Q: What surface does this nanobody cover on its target, a bacterial methylmalonyl-CoA epimerase?

The target: MQTDHIGIAVQDLEVAIKTYEKILDTPCYKREIVESQKVETAFFRTGDSKVELLGATSPESVIHTFIEKHGQGVHHIAFEVDDIENEMERLRDNGFTFINNEPLPGADNKRICFLHPKGSHGVLIELCESIKLP

The starting binder: EVQLVESGGGLVQTGDSLRLSCAASGSTFIVETMAWFRQAPGKQRELVARVTDDGSTSYADFAKVRFTISRDTAKQTVYLQMSSLRPEDTAVYYCAVFFYLFSYWGQGTQVTVSS

Predicted starting complex, target first:
Amino acid sequence: MQTDHIGIAVQDLEVAIKTYEKILDTPCYKREIVESQKVETAFFRTGDSKVELLGATSPESVIHTFIEKHGQGVHHIAFEVDDIENEMERLRDNGFTFINNEPLPGADNKRICFLHPKGSHGVLIELCESIKLP
Amino acid sequence: EVQLVESGGGLVQTGDSLRLSCAASGSTFIVETMAWFRQAPGKQRELVARVTDDGSTSYADFAKVRFTISRDTAKQTVYLQMSSLRPEDTAVYYCAVFFYLFSYWGQGTQVTVSS
Repeated sequence: MQTDHIGIAVQDLEVAIKTYEKILDTPCYKREIVESQKVETAFFRTGDSKVELLGATSPESVIHTFIEKHGQGVHHIAFEVDDIENEMERLRDNGFTFINNEPLPGADNKRICFLHPKGSHGVLIELCESIKLP
Repeated sequence: EVQLVESGGGLVQTGDSLRLSCAASGSTFIVETMAWFRQAPGKQRELVARVTDDGSTSYADFAKVRFTISRDTAKQTVYLQMSSLRPEDTAVYYCAVFFYLFSYWGQGTQVTVSS
């Protein structure tokens, strides 16, 4: 298990991209819209990990609602796993609760799930597994 | 899985009041924000009001004076009290609940305001 990315909720994606290009001294290398969530994600490489900026594409977006309650800032921390179903079972056996019962498609060609943040001291934890191509 | 059931819609006259309700069930976690959205024929769906689990509220400009959102956290139920209804309030009203990266939507309830 290794850190895959940190997701950061931002009010204005274009402004935030310019900010993080300066902070990280690197360009945004990819942008992806997840239509089902009404979210646009901007990606930055940080060594073997990533920073992902999350902007709402409409008031129906989960990111718009998150920012209204929590403000801008860290939304989640994601860890890459080799077998997401096995990790979910292991974590359930250790008493953790998942928000989604089965892995879901996510950005960046991943299958994802989220731990309920009550069990992780208020941090939304994502597990992600890369979808393998031959 | 979260299920949302809206009720309280119907046909009313200009100037009438109407109370919508929506109960969330089937969840093993507490949702953070409950909201009402509406969609008039030929228009985009728009926010009416939101209420958080700590009781904070926010409203669209058109709803700020005439509508009141409230919530019963124990029942996971959200209400929309609509007063001084006008024909332009005619729409399908949708209940929505939000938790971090997740949202869940009801099927909607029709509100029709005749002159």

A: It covers a helix with several polar and charged side chains, the loop leading into it, and a neighbouring, more hydrophobic patch made largely of strands and loops. All structures and outcomes here are computed predictions, plausible but not verified by measurement.

Numbering runs sequentially along each chain, without an antibody scheme. The binder's CDR2 meets the target's H64, T65, E68 and K69 on the helix, and its framework meets target E60. CDR1 reaches both the helix and the patch, while CDR3 lays hydrophobic side chains against target V62, F66, I99, L104, F114, P117 and L124. Each mutant is compared with the baseline, meaning the best design so far.

Q: What does F102→M do in the binder's CDR3?

A: Predicted binding is reduced. The phenylalanine rests against target I99, N100, L104 and F114, whereas methionine keeps only I99 and L104. Binder T52 also loses touch with target K69. Both side chains are hydrophobic, so the likely problem is shape, with a thin, flexible chain covering less of the patch than a flat ring. F102 stays.

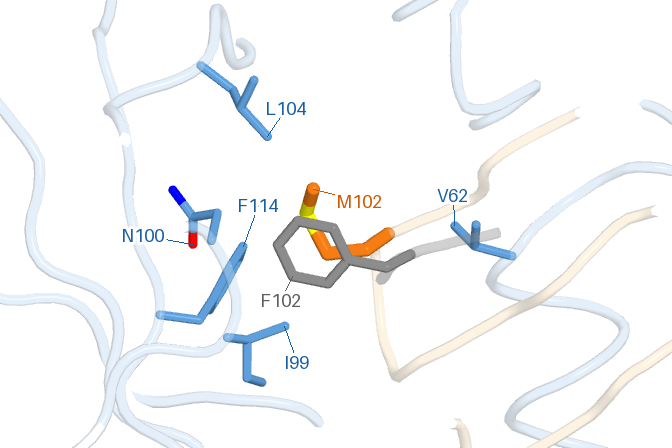
F102→M beside target I99, N100, L104 and F114, with the old side chain gray, the new one orange and target residues blue. Dashes in these pictures mark polar contacts in a single prediction; the discussion ignores those that don't recur across predictions.

Q: And F98→I, earlier in the same loop?

A: It greatly reduces predicted binding, so F98 is kept. The ring lies against V62 and T65 on the target helix, and with isoleucine the binder has no reliable placement. A shorter, branched side chain may be unable to span that surface, but there are no trustworthy new contacts to check this against.

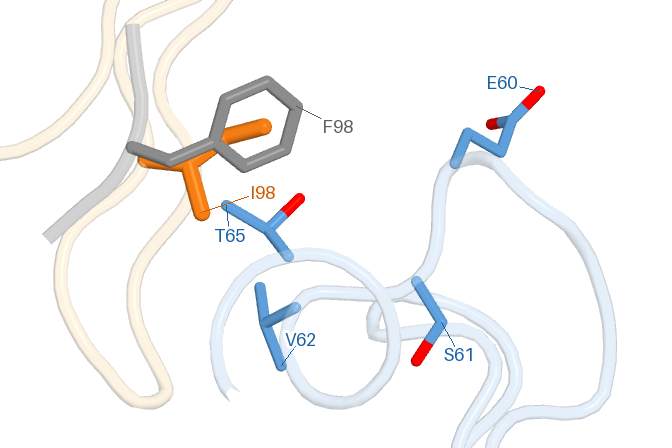
F98→I with target E60, S61, V62 and T65.

Q: What about R50→H in CDR2?

A: Predicted binding is sharply reduced. The arginine hydrogen-bonds to target H64, T65 and the backbone of P59, and forms a salt bridge with target E68. The mutant cannot be placed with confidence. Histidine is shorter and mostly uncharged, so it probably cannot sustain that network. The baseline retains R50.

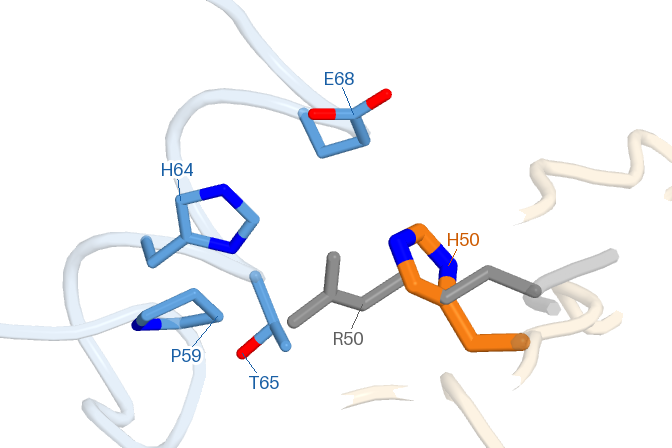
R50→H with target P59, H64, T65 and E68.

Q: How does Y100→R in CDR3 fare?

A: This mutant has reduced predicted binding and is set aside. Tyrosine sits among target F66, P117 and L124, and arginine keeps F66 and L124 but loses P117. These nonpolar neighbours presumably offer little compensation for bringing a charge out of water.

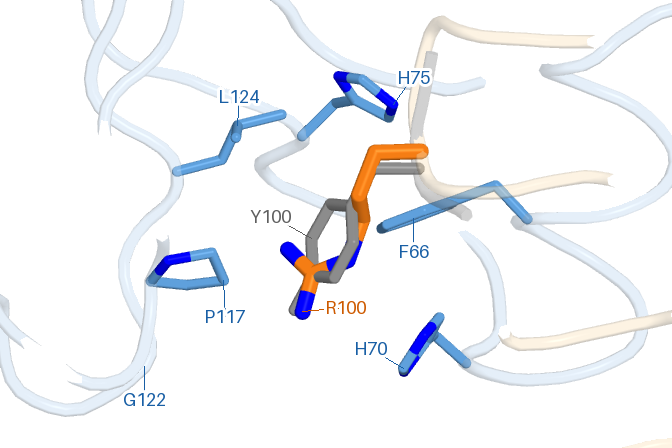
Y100→R among target F66, H75, P117 and L124.

Q: And Y100→H?

A: Predicted binding is again reduced, leaving Y100 in place. Histidine holds on to target P117 and L124 but gives up F66, and binder T52 parts from target K69. The smaller, more polar ring seems unable to reach across the whole site.

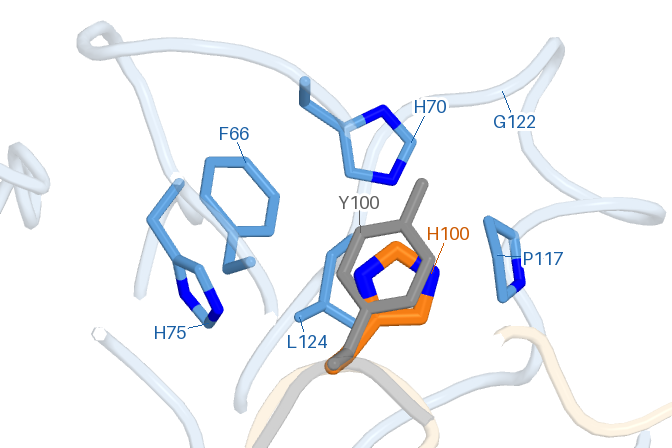
Y100→H among target F66, H75, P117 and L124.

Q: What happens next door, with L101→F?

A: Predicted binding is improved, and this mutant becomes the baseline. Leucine touches target H75 and F114. Phenylalanine keeps those and extends to L54 and H76 on the target's strands and V62 and I63 on its helix. The ring plausibly fits this recess better than the branched leucine does.

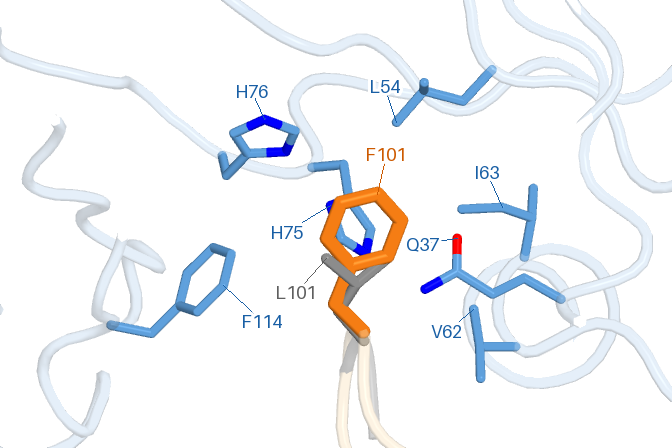
L101→F with target L54, V62, I63, H75, H76 and F114.

Q: With F101 in the binder, what does F102→M do?

A: It still reduces predicted binding. Of the ring's partners on the target, I99, N100, L104 and F114, methionine now retains only L104. Binder F101 also loses target L54 and H76, which suggests that F102 helps to seat its neighbour. The baseline stands.

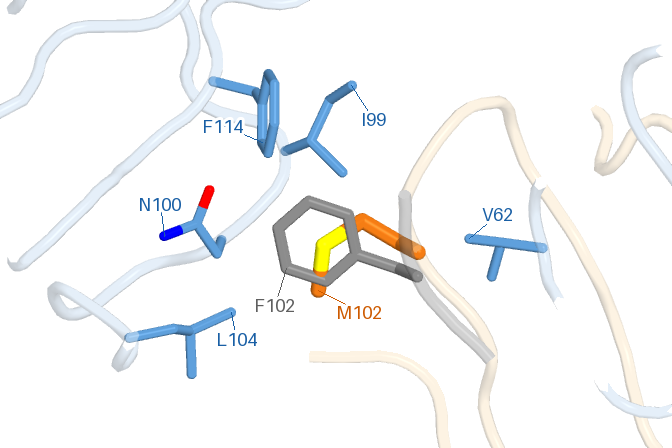
F102→M near target V62, I99, N100, L104 and F114.

Q: And F102→D?

A: Predicted binding is reduced by a wide margin, so F102 remains. Aspartate leaves the ring's patch and only grazes target V62. Binder F99 loses target H116 and P117, and binder R45 fits less closely against target E60, although binder E32 gains a salt bridge to target K69. A short, charged side chain is probably a poor match for this hydrophobic surface, and it appears to unsettle the loop around it.

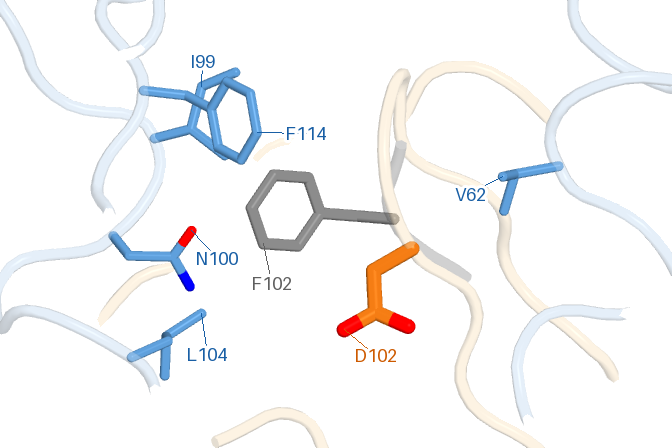
F102→D near target V62, I99, N100, L104 and F114.

Q: What comes of Y100→W?

A: It improves predicted binding, so the baseline now carries Y100→W + L101→F. Tryptophan keeps the tyrosine's contacts with target F66, P117 and L124 and adds H75. Taken with the arginine and histidine mutants, this suggests a site that prefers a broad, largely nonpolar ring.

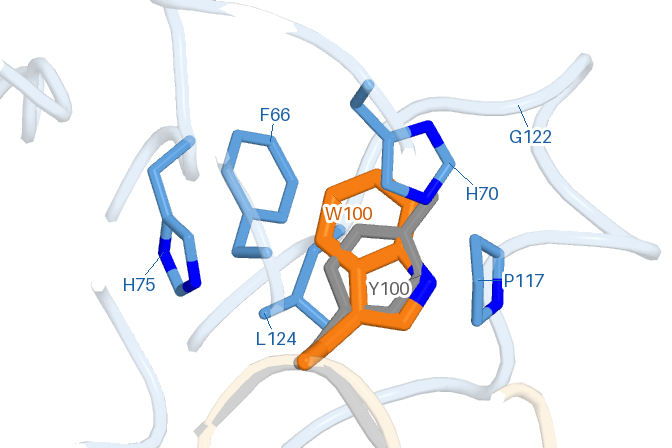
Y100→W among target F66, H75, P117 and L124.

Q: How about F99→Y, also in CDR3?

A: Predicted binding is reduced, and F99 is retained. Phenylalanine lies against target I99, H116 and P117. Tyrosine keeps I99 and H116 and hydrogen-bonds to the latter, but loses P117. Elsewhere, binder F101 gains target Q37, while binder R45 sits less snugly on target E60. A hydroxyl gives up bonds to water to make a new one, so the gain may be too small to repay the lost packing.

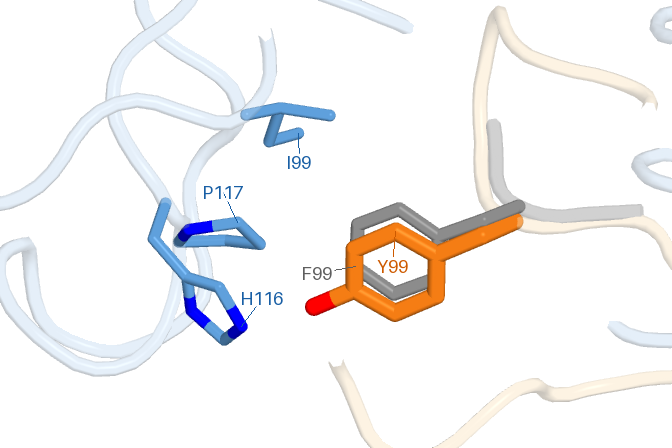
F99→Y with target I99, H116 and P117.

Q: What does F101→A do?

A: Predicted binding is essentially unchanged, and the baseline keeps F101. Alanine still touches target F114 but loses L54, V62, I63, H75 and H76. Binder W100 loses target H75, and binder R45 loses packing against target E60. A new hydrogen bond from the alanine's backbone to target Q37 may compensate, but the contacts do not really explain why so much can go at so little cost.

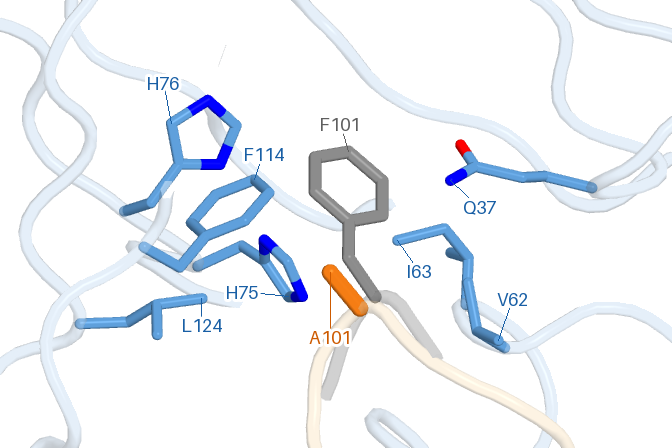
F101→A with target Q37, V62, I63, H75, H76 and F114.

Q: And F98→Y?

A: This leaves predicted binding about the same, so it is not carried forward. Tyrosine preserves the ring's contacts with target V62 and T65, and also touches target E60 and hydrogen-bonds to its backbone. Binder E32 and F101 gain target K69 and Q37 respectively, while binder T52 and W100 lose target K69 and H75. There seems to be room for a hydroxyl here, with no net benefit.

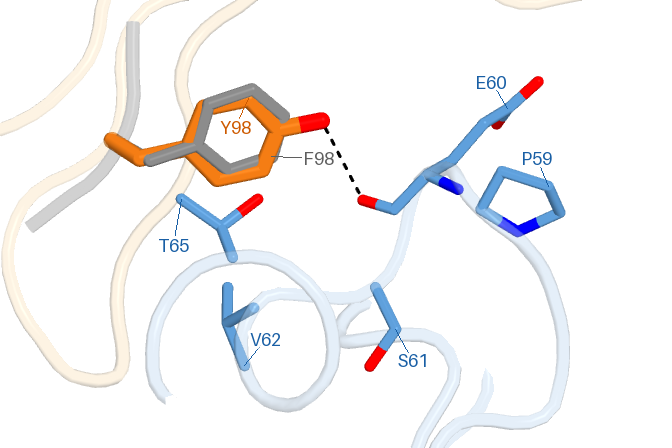
F98→Y with target P59, E60, S61, V62 and T65.

Q: Now that the binder has both W100 and F101, how does F102→M fare?

A: Once more, predicted binding is reduced and F102 stays. Methionine reaches target I99 and L104 but misses N100 and F114, and binder F101 slips off target H76. The same result on different baselines suggests that the preference for the ring belongs to this site itself.

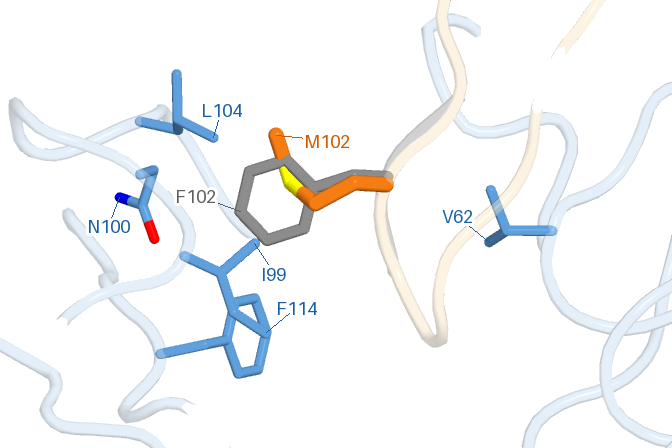
F102→M alongside target I99, N100, L104 and F114.

Q: What is the effect of F98→G?

A: Predicted binding is greatly reduced, and the mutant is dropped. Glycine makes no stable contact in place of those with target V62 and T65, and the binder shifts. Binder F29 and T33 lose target H116 and T65, and binder E32 loses its hydrogen bond to target H70. Instead, binder T28 meets target N101 through packing and a backbone hydrogen bond, and binder E1 comes close to the similarly charged target E102. Removing the ring and loosening the backbone probably costs the binder its orientation.

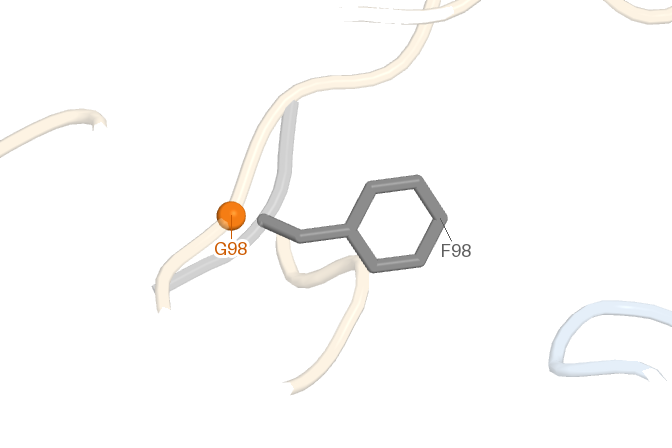
F98→G, with the baseline binder superimposed on the mutant's pose.

Q: And F98→E?

A: Here too, predicted binding is heavily reduced, and no dependable pose emerges. Glutamate would put a negative charge where the ring meets target V62 and T65, near target E60, which may repel it. Among the replacements for F98, only tyrosine is tolerated, pointing to a need for an aromatic ring. The baseline keeps its phenylalanine.

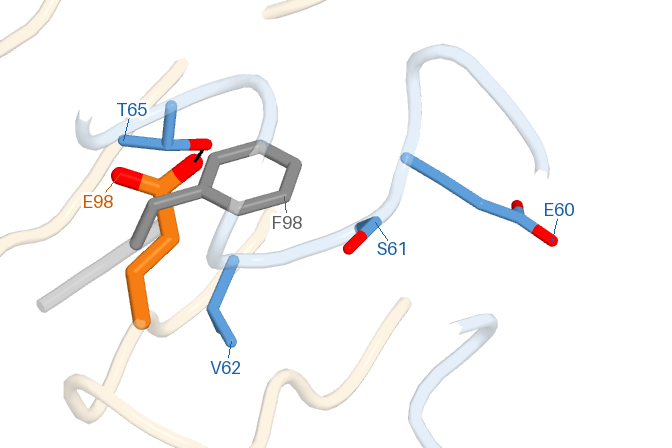
F98→E with target E60, S61, V62 and T65.

Q: What about F101→N?

A: It reduces predicted binding, so F101 remains. Asparagine keeps target H75 and F114 and adds L124, but loses L54, V62, I63 and H76. Binder W100 also loses target H75. Since alanine is tolerated, smaller size alone is an unlikely cause. The cost more probably comes from partly burying a polar amide that finds no hydrogen-bond partner on the target.

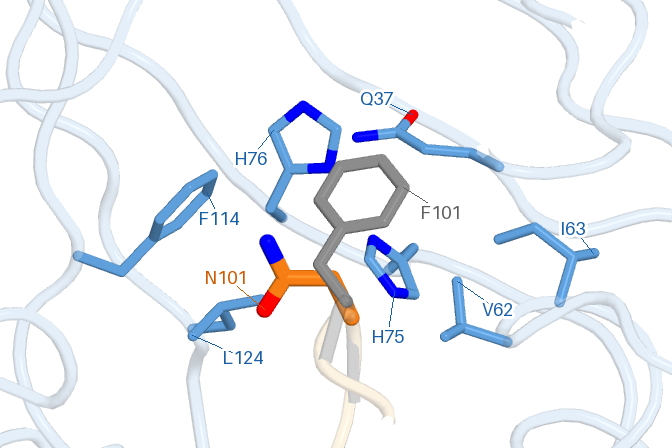
F101→N with target V62, I63, H75, H76, F114 and L124.

Q: Over in CDR1, what does F29→Q do?

A: Predicted binding is improved, and Q29 joins the baseline. Before this substitution, the phenylalanine touches only target H116. Glutamine keeps that contact and adds a hydrogen bond to H116 from its own backbone, while binder E32 gains contact with target K69. Because the bond comes from the backbone, the benefit may be indirect, with a flexible, polar side chain letting the loop settle more favourably.

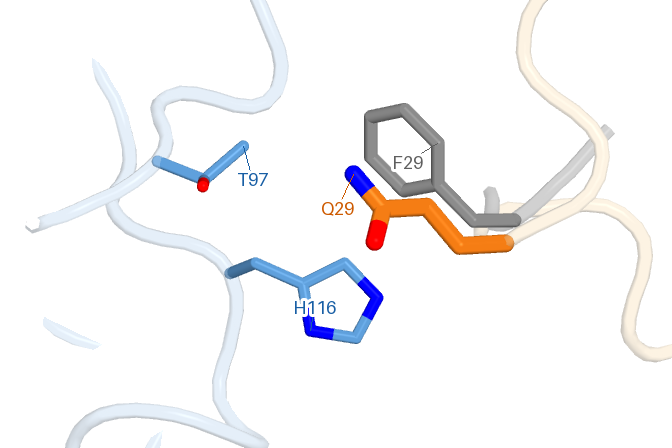
F29→Q with target T97 and H116.

Q: And T33→Q, in the same loop?

A: Predicted binding is strongly reduced, so T33 stays. Both side chains touch target T65, and the only contact lost is between the binder's framework F37 and target P59. The longer glutamine might crowd the helix, but the contacts do not account for so large an effect.

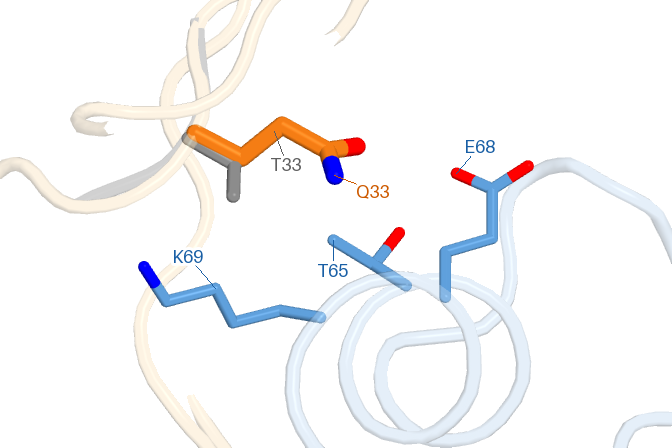
T33→Q with target T65, E68 and K69.

Q: Which design is best overall?

A: It is the one with F29→Q + Y100→W + L101→F. Its predicted binding is greatly improved over the start, and its interface is modelled with confidence. In that complex, binder F101 also touches target Q37 and hydrogen-bonds to it through the backbone, and binder D54 joins D53 in pairing with target K69.

Its sequence: EVQLVESGGGLVQTGDSLRLSCAASGSTQIVETMAWFRQAPGKQRELVARVTDDGSTSYADFAKVRFTISRDTAKQTVYLQMSSLRPEDTAVYYCAVFFWFFSYWGQGTQVTVSS

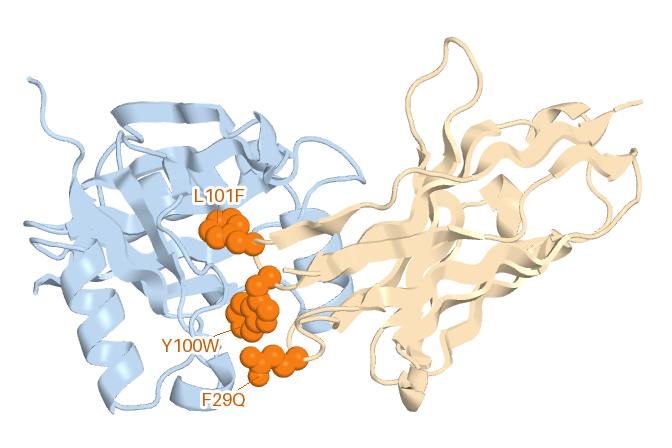
The whole final complex, with the target pale blue, the binder pale orange and the side chains that differ from the start as orange spheres.

Q: So what does this target want from a binder?

A: The predictions favour an aromatic CDR3. Binder position 98 needs phenylalanine or tyrosine against target V62 and T65. Phenylalanine is preferred at 99, against target I99, H116 and P117, and at 102, against target I99, L104 and F114. Tryptophan does best at 100, among target F66, H75, P117 and L124. Position 101 is less demanding about size: phenylalanine beats leucine and asparagine, yet alanine does about as well.

Along the helix, the favoured design keeps polar partners, with binder R50 reaching target H64, T65 and E68. It also pairs binder D53 and D54 with target K69, and binder R45 with target E60, though no mutant tests those positions. In CDR1, the predictions prefer glutamine to phenylalanine at 29 and threonine to glutamine at 33.

They argue against removing the ring at 98 or 102, putting a charge at 98, 100 or 102, shortening R50 to histidine, and trading the packing of F99 for a tyrosine's hydrogen bond.